# Antibody Fv variants against a PilZ domain-containing protein

The target is a PilZ domain-containing protein from an unclassified Methylobacterium.

Target sequence: MTERRNLPRKRVLKAAKIIFSHGGSVMDCTVRNVSNAGAKLTLPSSVGVPETFTLVIEADGTQHACKLIRRESEAVGVQFVSSLT

Starting Fv, with heavy (H:) and light (L:) chains each numbered sequentially: VH: DVQLQESGPSLVKPSQTLSLTCSVTGDLVSSDFWSWIRKFPGNRLEYMGYVDDGGNTEYNPSLKSRISITRDTSKNQYYLDLNSVTTEDTATYYCANNDLDYWGQGTLVTVSA VL: DIVLTQSPATLSVTPGNSVSLSCRASQSVGISVHWYQQKSHESPRLLIKAAKILNSGIPSRFSGSGSGTDFTLSINSVETEDFGMYFCQQIDDGKDTFGGGTKLEIK

Predicted starting complex, target first:
Amino acid sequence: MTERRNLPRKRVLKAAKIIFSHGGSVMDCTVRNVSNAGAKLTLPSSVGVPETFTLVIEADGTQHACKLIRRESEAVGVQFVSSLT
Amino acid sequence: DVQLQESGPSLVKPSQTLSLTCSVTGDLVSSDFWSWIRKFPGNRLEYMGYVDDGGNTEYNPSLKSRISITRDTSKNQYYLDLNSVTTEDTATYYCANNDLDYWGQGTLVTVSA
Amino acid sequence: DIVLTQSPATLSVTPGNSVSLSCRASQSVGISVHWYQQKSHESPRLLIKAAKILNSGIPSRFSGSGSGTDFTLSINSVETEDFGMYFCQQIDDGKDTFGGGTKLEIK
Repeated sequence: MTERRNLPRKRVLKAAKIIFSHGGSVMDCTVRNVSNAGAKLTLPSSVGVPETFTLVIEADGTQHACKLIRRESEAVGVQFVSSLT
Repeated sequence: DVQLQESGPSLVKPSQTLSLTCSVTGDLVSSDFWSWIRKFPGNRLEYMGYVDDGGNTEYNPSLKSRISITRDTSKNQYYLDLNSVTTEDTATYYCANNDLDYWGQGTLVTVSA
Repeated sequence: DIVLTQSPATLSVTPGNSVSLSCRASQSVGISVHWYQQKSHESPRLLIKAAKILNSGIPSRFSGSGSGTDFTLSINSVETEDFGMYFCQQIDDGKDTFGGGTKLEIK
């Protein structure tokens, strides 16, 4: 049995926004499989999603600084980072 | 395209363990979340639980003491074990992917003395 | 547990007419609702995801709306292949629940 450092990934479905260019650009997405370290985001097209951005979960306003880890045609995998400084 | 196929016994006696296999083609079991769902007589659906892409599980609280979902990434399969079954566990059992847009065809399991 | 109440339990419609099916959650679920069709002897077919997004391959006569506690599946100009059971589901990390279903039948 391999030891795991992150919490199990949660199976969710939450509306969110990808925000970049200092707040000047916004893309709609859905947060899927989430942990304390990252998430899978789905959207109509991953074209134009930048390497870093802020993710805002609409239901509660929770924000995550994100780094793009993986790009698929209709999804991206992201890593949560400590802050955008 | 992802395809899922349930297999296992169609008849199980009360107090035994119901064991089913889902065989997956077109995607890797290690790369996604995989679910079990069942449909009782009378058209009631119940979500049973999932295994995540790291092998961790989450179960419906109503089943937590009796259910186990496992996987074998080398065979590209995942499994359902439901312990101590009763006639109330008679249902059609489905495996499905994370997005629930690909389902197996379902397998009817009858629990009868 | 979050209870999803679907109404009506049975809906009789003449082909060509439009219908709306209701799914009401006992507490807010945001947009975390899927809609399914299930015909006899078939697996559930995902129609609408995340309350309003039409799944690939589903005819545009199907649409979904709502957020929070009240959700609607609409079928514009019902066709004969649309008769069957319809279910809503809320997604909640293993604590998912389904509605009791609406049977759509020919009038």

All structures and outcomes here are computed predictions, unverified by measurement.

## H:Y50F

Q: True or false: the H:Y50F variant is predicted to outperform the starting design in binding the target.

A: False, the two would tie. In CDR-H2, H:Tyr50 hydrogen-bonds to the backbone of target Arg9 and Arg11 and rests against Arg11. Phenylalanine keeps only the packing, suggesting that the ring matters more than the hydroxyl. The starting design remains the running best.

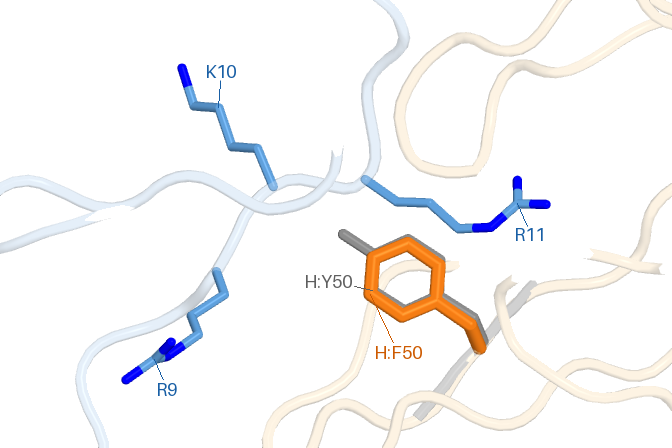
H:Y50F beside target Arg9, Lys10 and Arg11, with the old side chain gray, the new one orange and target residues blue. Here and below, any dashes link polar atoms that lie close in one sampled model; the text follows the consensus of the predictions, so the two can differ.

## H:D32T and L:I91L

Q: After H:D32T and L:I91L, is the binder predicted to attach better?

A: No, it attaches less well. H:32 in CDR-H1 only grazes target Asn33 either way. In CDR-L3, L:Ile91 lies against target Arg11, Val12 and Leu13, whereas leucine keeps only Leu13. The differently branched side chain may fit poorly, outweighing new polar contacts elsewhere, though neither substitution is isolated.

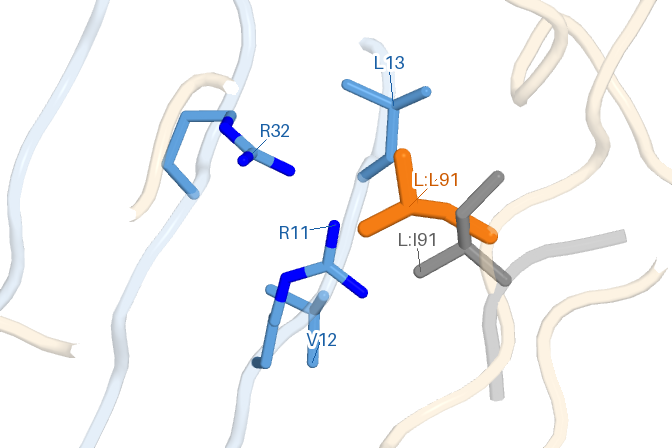
L:I91L with target Arg11, Val12, Leu13 and Arg32.

## L:I31M

Q: What is the expected affinity change for the L:I31M variant?

A: A decrease. L:Ile31 in CDR-L1 sits against target Lys14 and Ala15, while methionine merely brushes Leu13. A compact, branched side chain seems to suit this strand better than a long, flexible one.

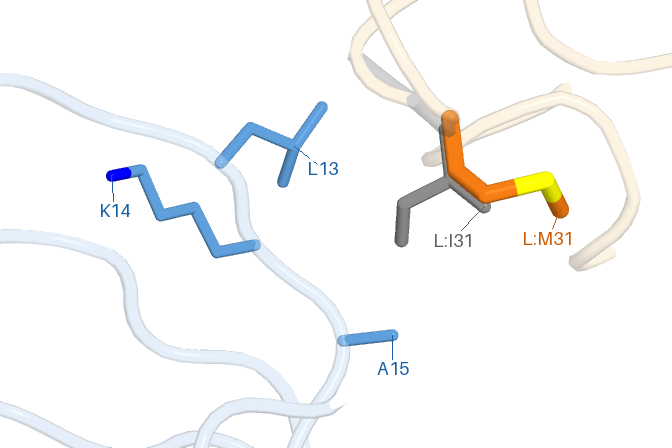
L:I31M with target Leu13, Lys14 and Ala15.

## H:Y50R and H:D52N

Q: Predicted gain, loss or no change from H:Y50R with H:D52N?

A: A large loss. The original CDR-H2 residues both hydrogen-bond to the backbone of target Arg9, but this variant cannot be placed reliably, so its contacts are unknown. Adding positive charge and removing negative charge beside target Arg9, Lys10 and Arg11 plausibly causes repulsion.

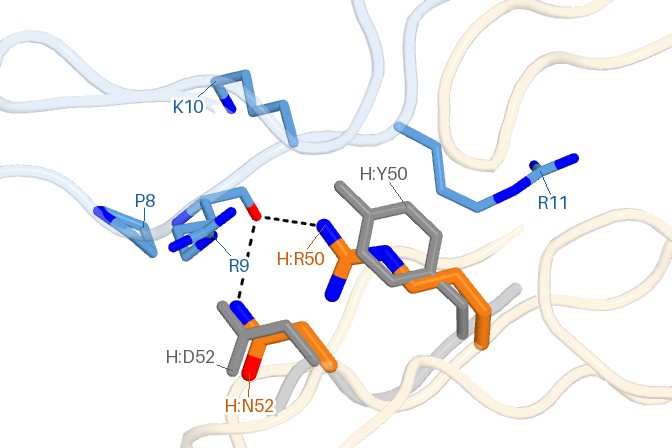
H:Y50R and H:D52N with target Pro8, Arg9, Lys10 and Arg11.

## H:D52N and L:D93Y

Q: True or false: compared with the running best, H:D52N with L:D93Y changes predicted binding very little.

A: False; binding deteriorates. H:Asn52 still bonds to the backbone of target Arg9, though H:Tyr50 no longer does. In CDR-L3, L:Tyr93 keeps the packing with target Lys10 and the main-chain pairing with Arg11, but lacks aspartate's side-chain bond to the Arg11 backbone. Either substitution could be responsible.

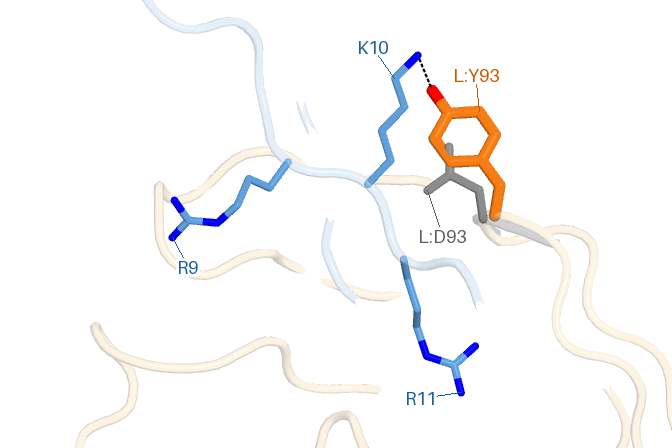
L:D93Y with target Arg9, Lys10 and Arg11.

## H:N56S

Q: True or false: the H:N56S variant would outperform the running best in predicted binding.

A: False, the two would tie. H:Asn56 in CDR-H2 leans on target Pro8, and the smaller serine does likewise, so the amide appears dispensable.

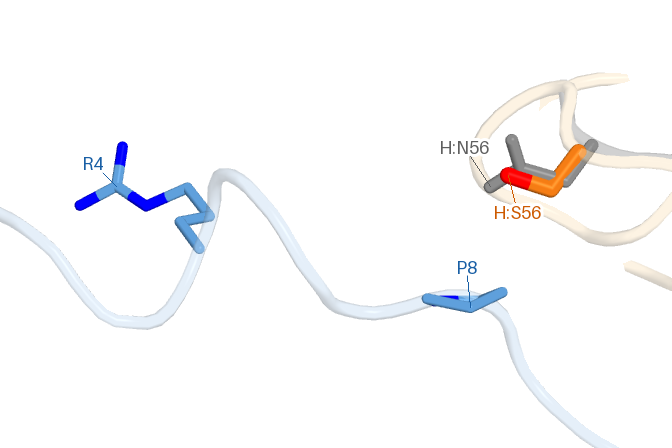
H:N56S with target Arg4 and Pro8.

## H:N56I

Q: After H:N56I, is the binder expected to attach better than before?

A: No, about as before. Isoleucine also rests on target Pro8. A hydrophobic side chain can suit a proline ring, but this contact seems too peripheral to reward it.

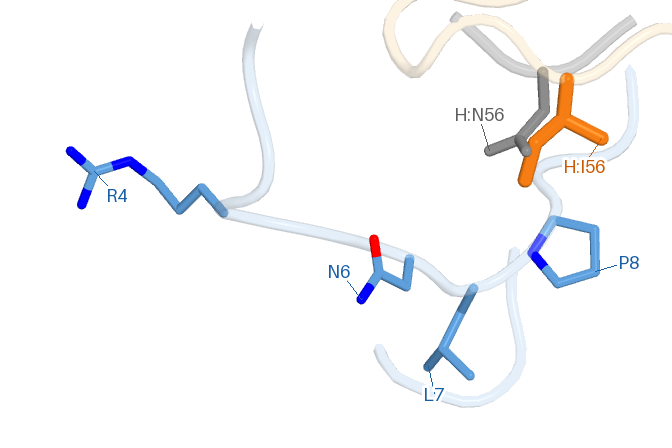
H:N56I with target Arg4, Asn6, Leu7 and Pro8.

## H:N98E

Q: What is the expected affinity change for the H:N98E variant?

A: An increase. H:Asn98 in CDR-H3 hydrogen-bonds to target Arg11 and Asn33. Glutamate gives up the side-chain bond to Arg11, keeps the main-chain one and the bond to Asn33, and forms a salt bridge with target Lys40. Its extra reach and negative charge probably explain the gain. This variant becomes the running best.

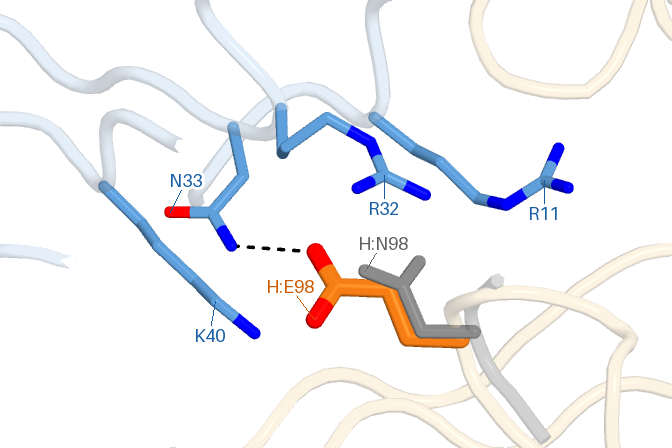
H:N98E with target Arg11, Arg32, Asn33 and Lys40.

## H:N56D and H:D99N

Q: Predicted gain, loss or no change from H:N56D with H:D99N?

A: Loss. H:Asp56 still touches target Pro8, but in CDR-H3 the salt bridge from H:Asp99 to target Arg32 becomes a neutral hydrogen bond. H:Asp53 also loses its bridge to target Arg9. Given the tolerance of H:56 so far, H:D99N is the likelier cause, though it is not isolated.

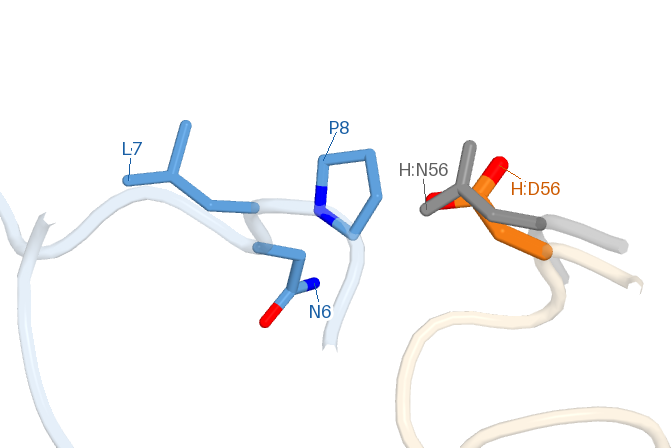
H:N56D with target Asn6, Leu7 and Pro8.

## H:D52N and L:S32A

Q: True or false: compared with the running best, H:D52N with L:S32A changes predicted binding very little.

A: True. H:Asn52 keeps its bond to the backbone of target Arg9. In CDR-L1, alanine drops the bond from L:Ser32 to the backbone of target Leu13 but stays against that residue. H:Tyr50 and H:Asp53 lose their bonds to Arg9, while H:Glu58 gains a salt bridge with target Lys10, so effects may cancel. The running best stands.

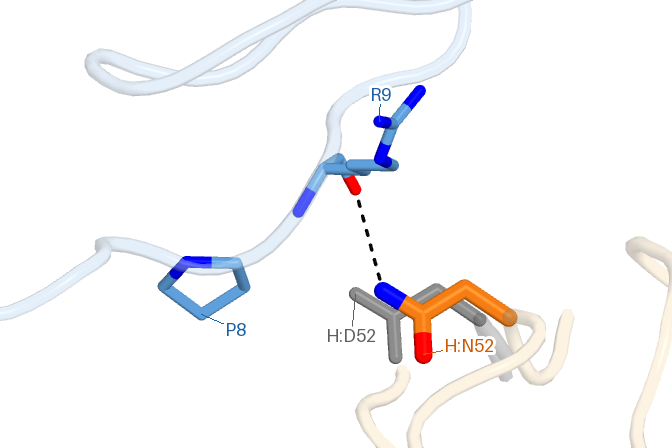
H:D52N with target Pro8 and Arg9.

## H:D52N

Q: True or false: H:D52N alone would outperform the running best in predicted binding.

A: False, it would underperform. The bond to the backbone of target Arg9 survives, but H:Tyr50 and H:Asp53 again lose their bonds to that residue. Aspartate's charge may help hold this basic loop. Comparison with the previous variant suggests that L:S32A offsets the cost.

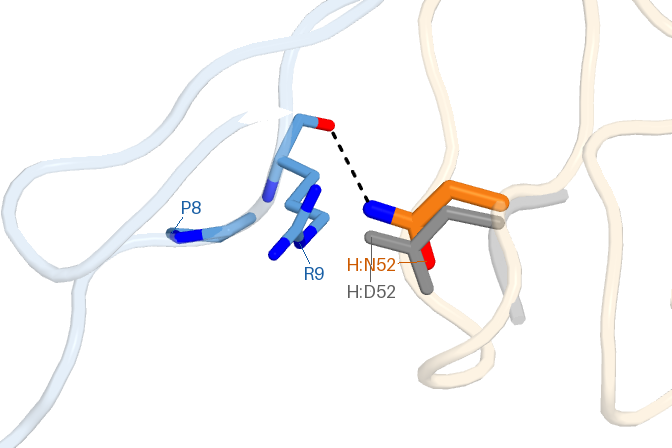
H:D52N with target Pro8 and Arg9.

## L:I31H

Q: After L:I31H, is the binder predicted to attach better?

A: No, it attaches less well. Histidine gives up isoleucine's contact with target Ala15 and only skims Leu13, while L:Ile91 slips off target Arg11. Like methionine, the flat, polar ring apparently cannot reproduce isoleucine's fit.

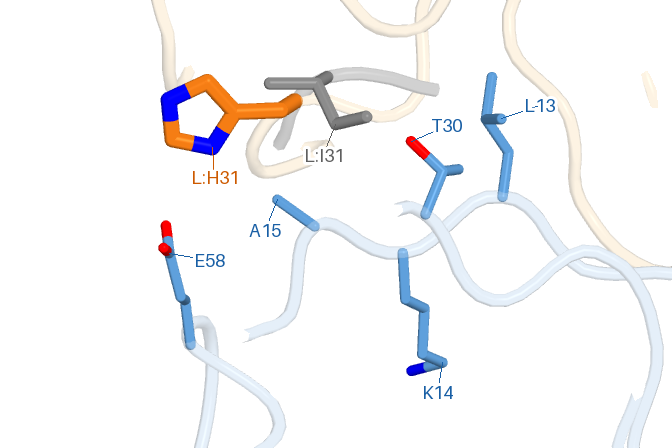
L:I31H with target Leu13, Lys14, Ala15, Thr30 and Glu58.

## H:S35V

Q: What is the expected affinity change for the H:S35V variant?

A: A decrease. H:Ser35 in CDR-H1 lightly touches target Arg11, and valine makes no lasting target contact. Nearby, H:Tyr47 and L:Asp93 gain bonds to Arg11 while H:Glu98 loses its own. Extra bulk may disturb the site, but the contacts offer no clear explanation.

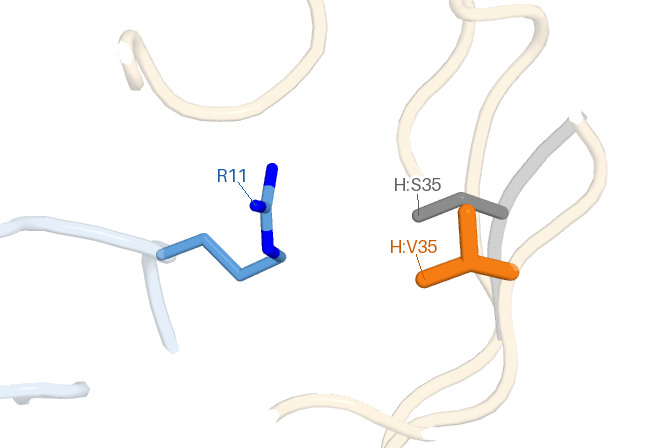
H:S35V with target Arg11.

## L:I91N

Q: Predicted gain, loss or no change from L:I91N?

A: A large loss. Isoleucine's close packing with target Arg11, Val12 and Leu13 fades to glancing contact, and L:Asp93 loses its main-chain pairing with Arg11. A new salt bridge from L:Asp92 to target Lys14 does not make up for it. This spot appears to need a well-fitted hydrophobic side chain.

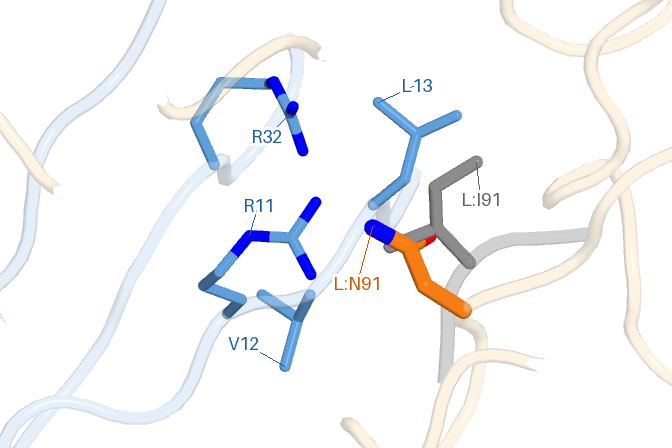
L:I91N with target Arg11, Val12, Leu13 and Arg32.

## L:S32A and L:D93S

Q: True or false: compared with the running best, L:S32A with L:D93S changes predicted binding very little.

A: False; binding improves. L:Ala32 stays against target Leu13 without serine's hydrogen bond. L:Ser93 gives up aspartate's packing with target Lys10 and its side-chain bond to Arg11, but keeps the main-chain pairing and adds further main-chain bonding to Arg11. H:Tyr47 gains a bond to Arg11 as H:Glu98 loses one. Smaller side chains may let the target settle closer; earlier variants hint that alanine helps, but the credit cannot be divided here. Both substitutions join H:N98E in the running best.

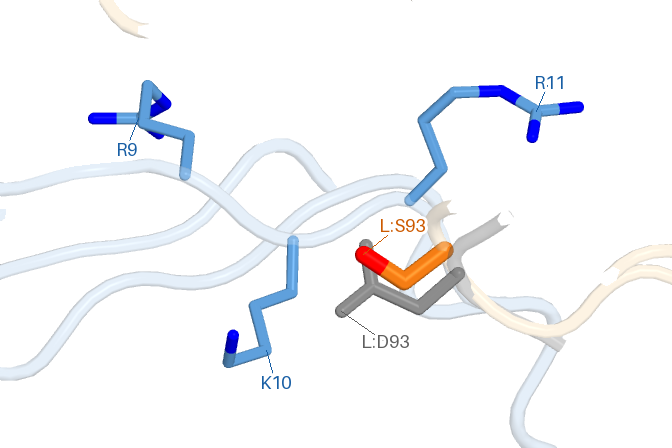
L:D93S with target Arg9, Lys10 and Arg11.

## H:Y50D and L:I31L

Q: True or false: the H:Y50D and L:I31L variant would outperform the running best in predicted binding.

A: False, it would underperform badly. H:Asp50 loses tyrosine's packing and its bonds to the target backbone, scarcely reaching Arg11 despite the complementary charge. L:Leu31 only grazes target Leu13 and Ala15. Both positions lose contact, so both may contribute.

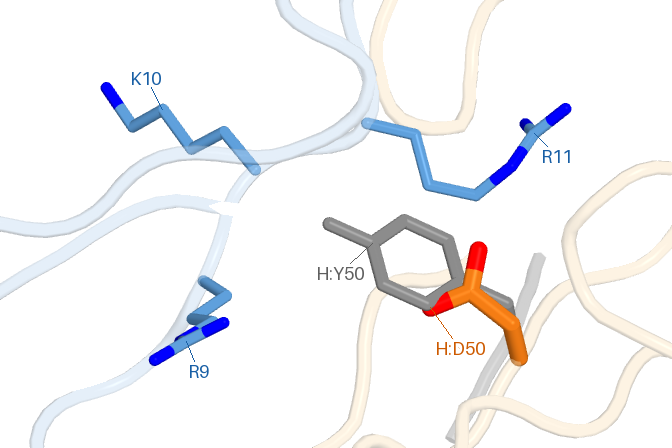
H:Y50D with target Arg9, Lys10 and Arg11.

## L:D92E and L:S93R

Q: After L:D92E and L:S93R, is the binder expected to attach better?

A: No, it attaches far less well. L:92 in CDR-L3 has only faint contact with target Arg11 either way. L:Arg93 keeps the main-chain bonds to Arg11 but brings a positive charge against target Lys10. Repulsion is the likely cause, although the substitutions are not separated.

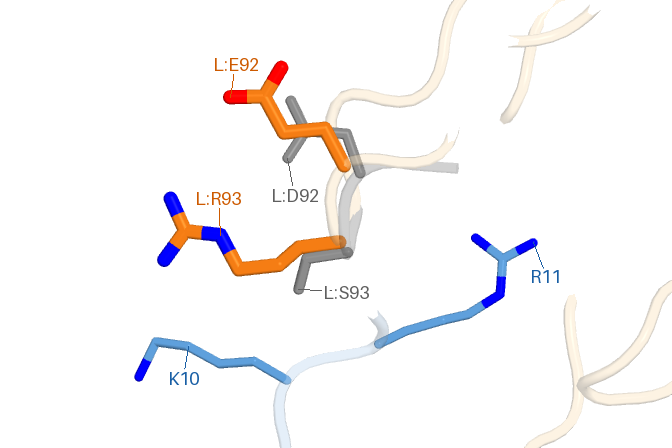
L:S93R and L:D92E with target Lys10 and Arg11.

## What this target wants from a binder

The overall best design carries H:N98E, L:S32A and L:D93S. It is predicted to bind far better than the starting design, with moderate confidence in the modelled interface.

Final sequence: VH: DVQLQESGPSLVKPSQTLSLTCSVTGDLVSSDFWSWIRKFPGNRLEYMGYVDDGGNTEYNPSLKSRISITRDTSKNQYYLDLNSVTTEDTATYYCANEDLDYWGQGTLVTVSA VL: DIVLTQSPATLSVTPGNSVSLSCRASQSVGIAVHWYQQKSHESPRLLIKAAKILNSGIPSRFSGSGSGTDFTLSINSVETEDFGMYFCQQIDSGKDTFGGGTKLEIK

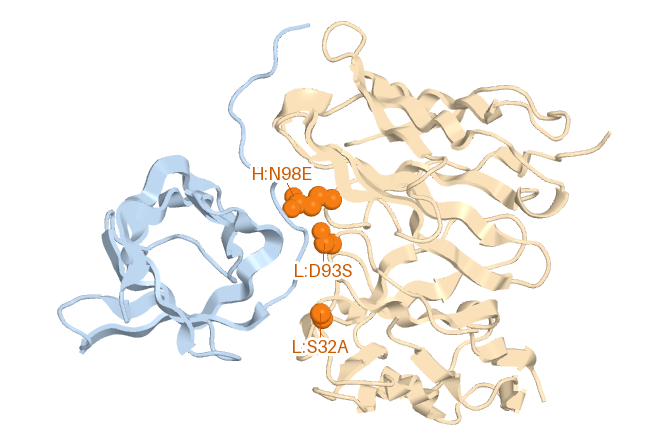
The whole final complex, with the target pale blue, the binder pale orange and side chains that differ from the start as orange spheres.

The interface centers on target Arg11, which is surrounded by H:Phe33, H:Tyr47, H:Tyr50 and L:Ile91, salt-bridged by L:Asp96 and held by the main chain of L:93.

The predictions favor acidic side chains facing the target's basic residues: H:Glu98 for Lys40, H:Asp52 beside Arg9 and probably H:Asp99 for Arg32. They also favor an aromatic ring at H:50 and isoleucine at both L:31 and L:91, along the target stretch from Arg11 to Ala15. Small residues suit the rest, with alanine at L:32 and serine at L:93 favored as a pair, and serine preferred to valine at H:35. H:56 accepts asparagine, serine or isoleucine.

The predictions argue against adding positive charge near target Arg9 to Arg11, trading the H:50 ring for a charged side chain, or replacing either isoleucine, even with another hydrophobic residue.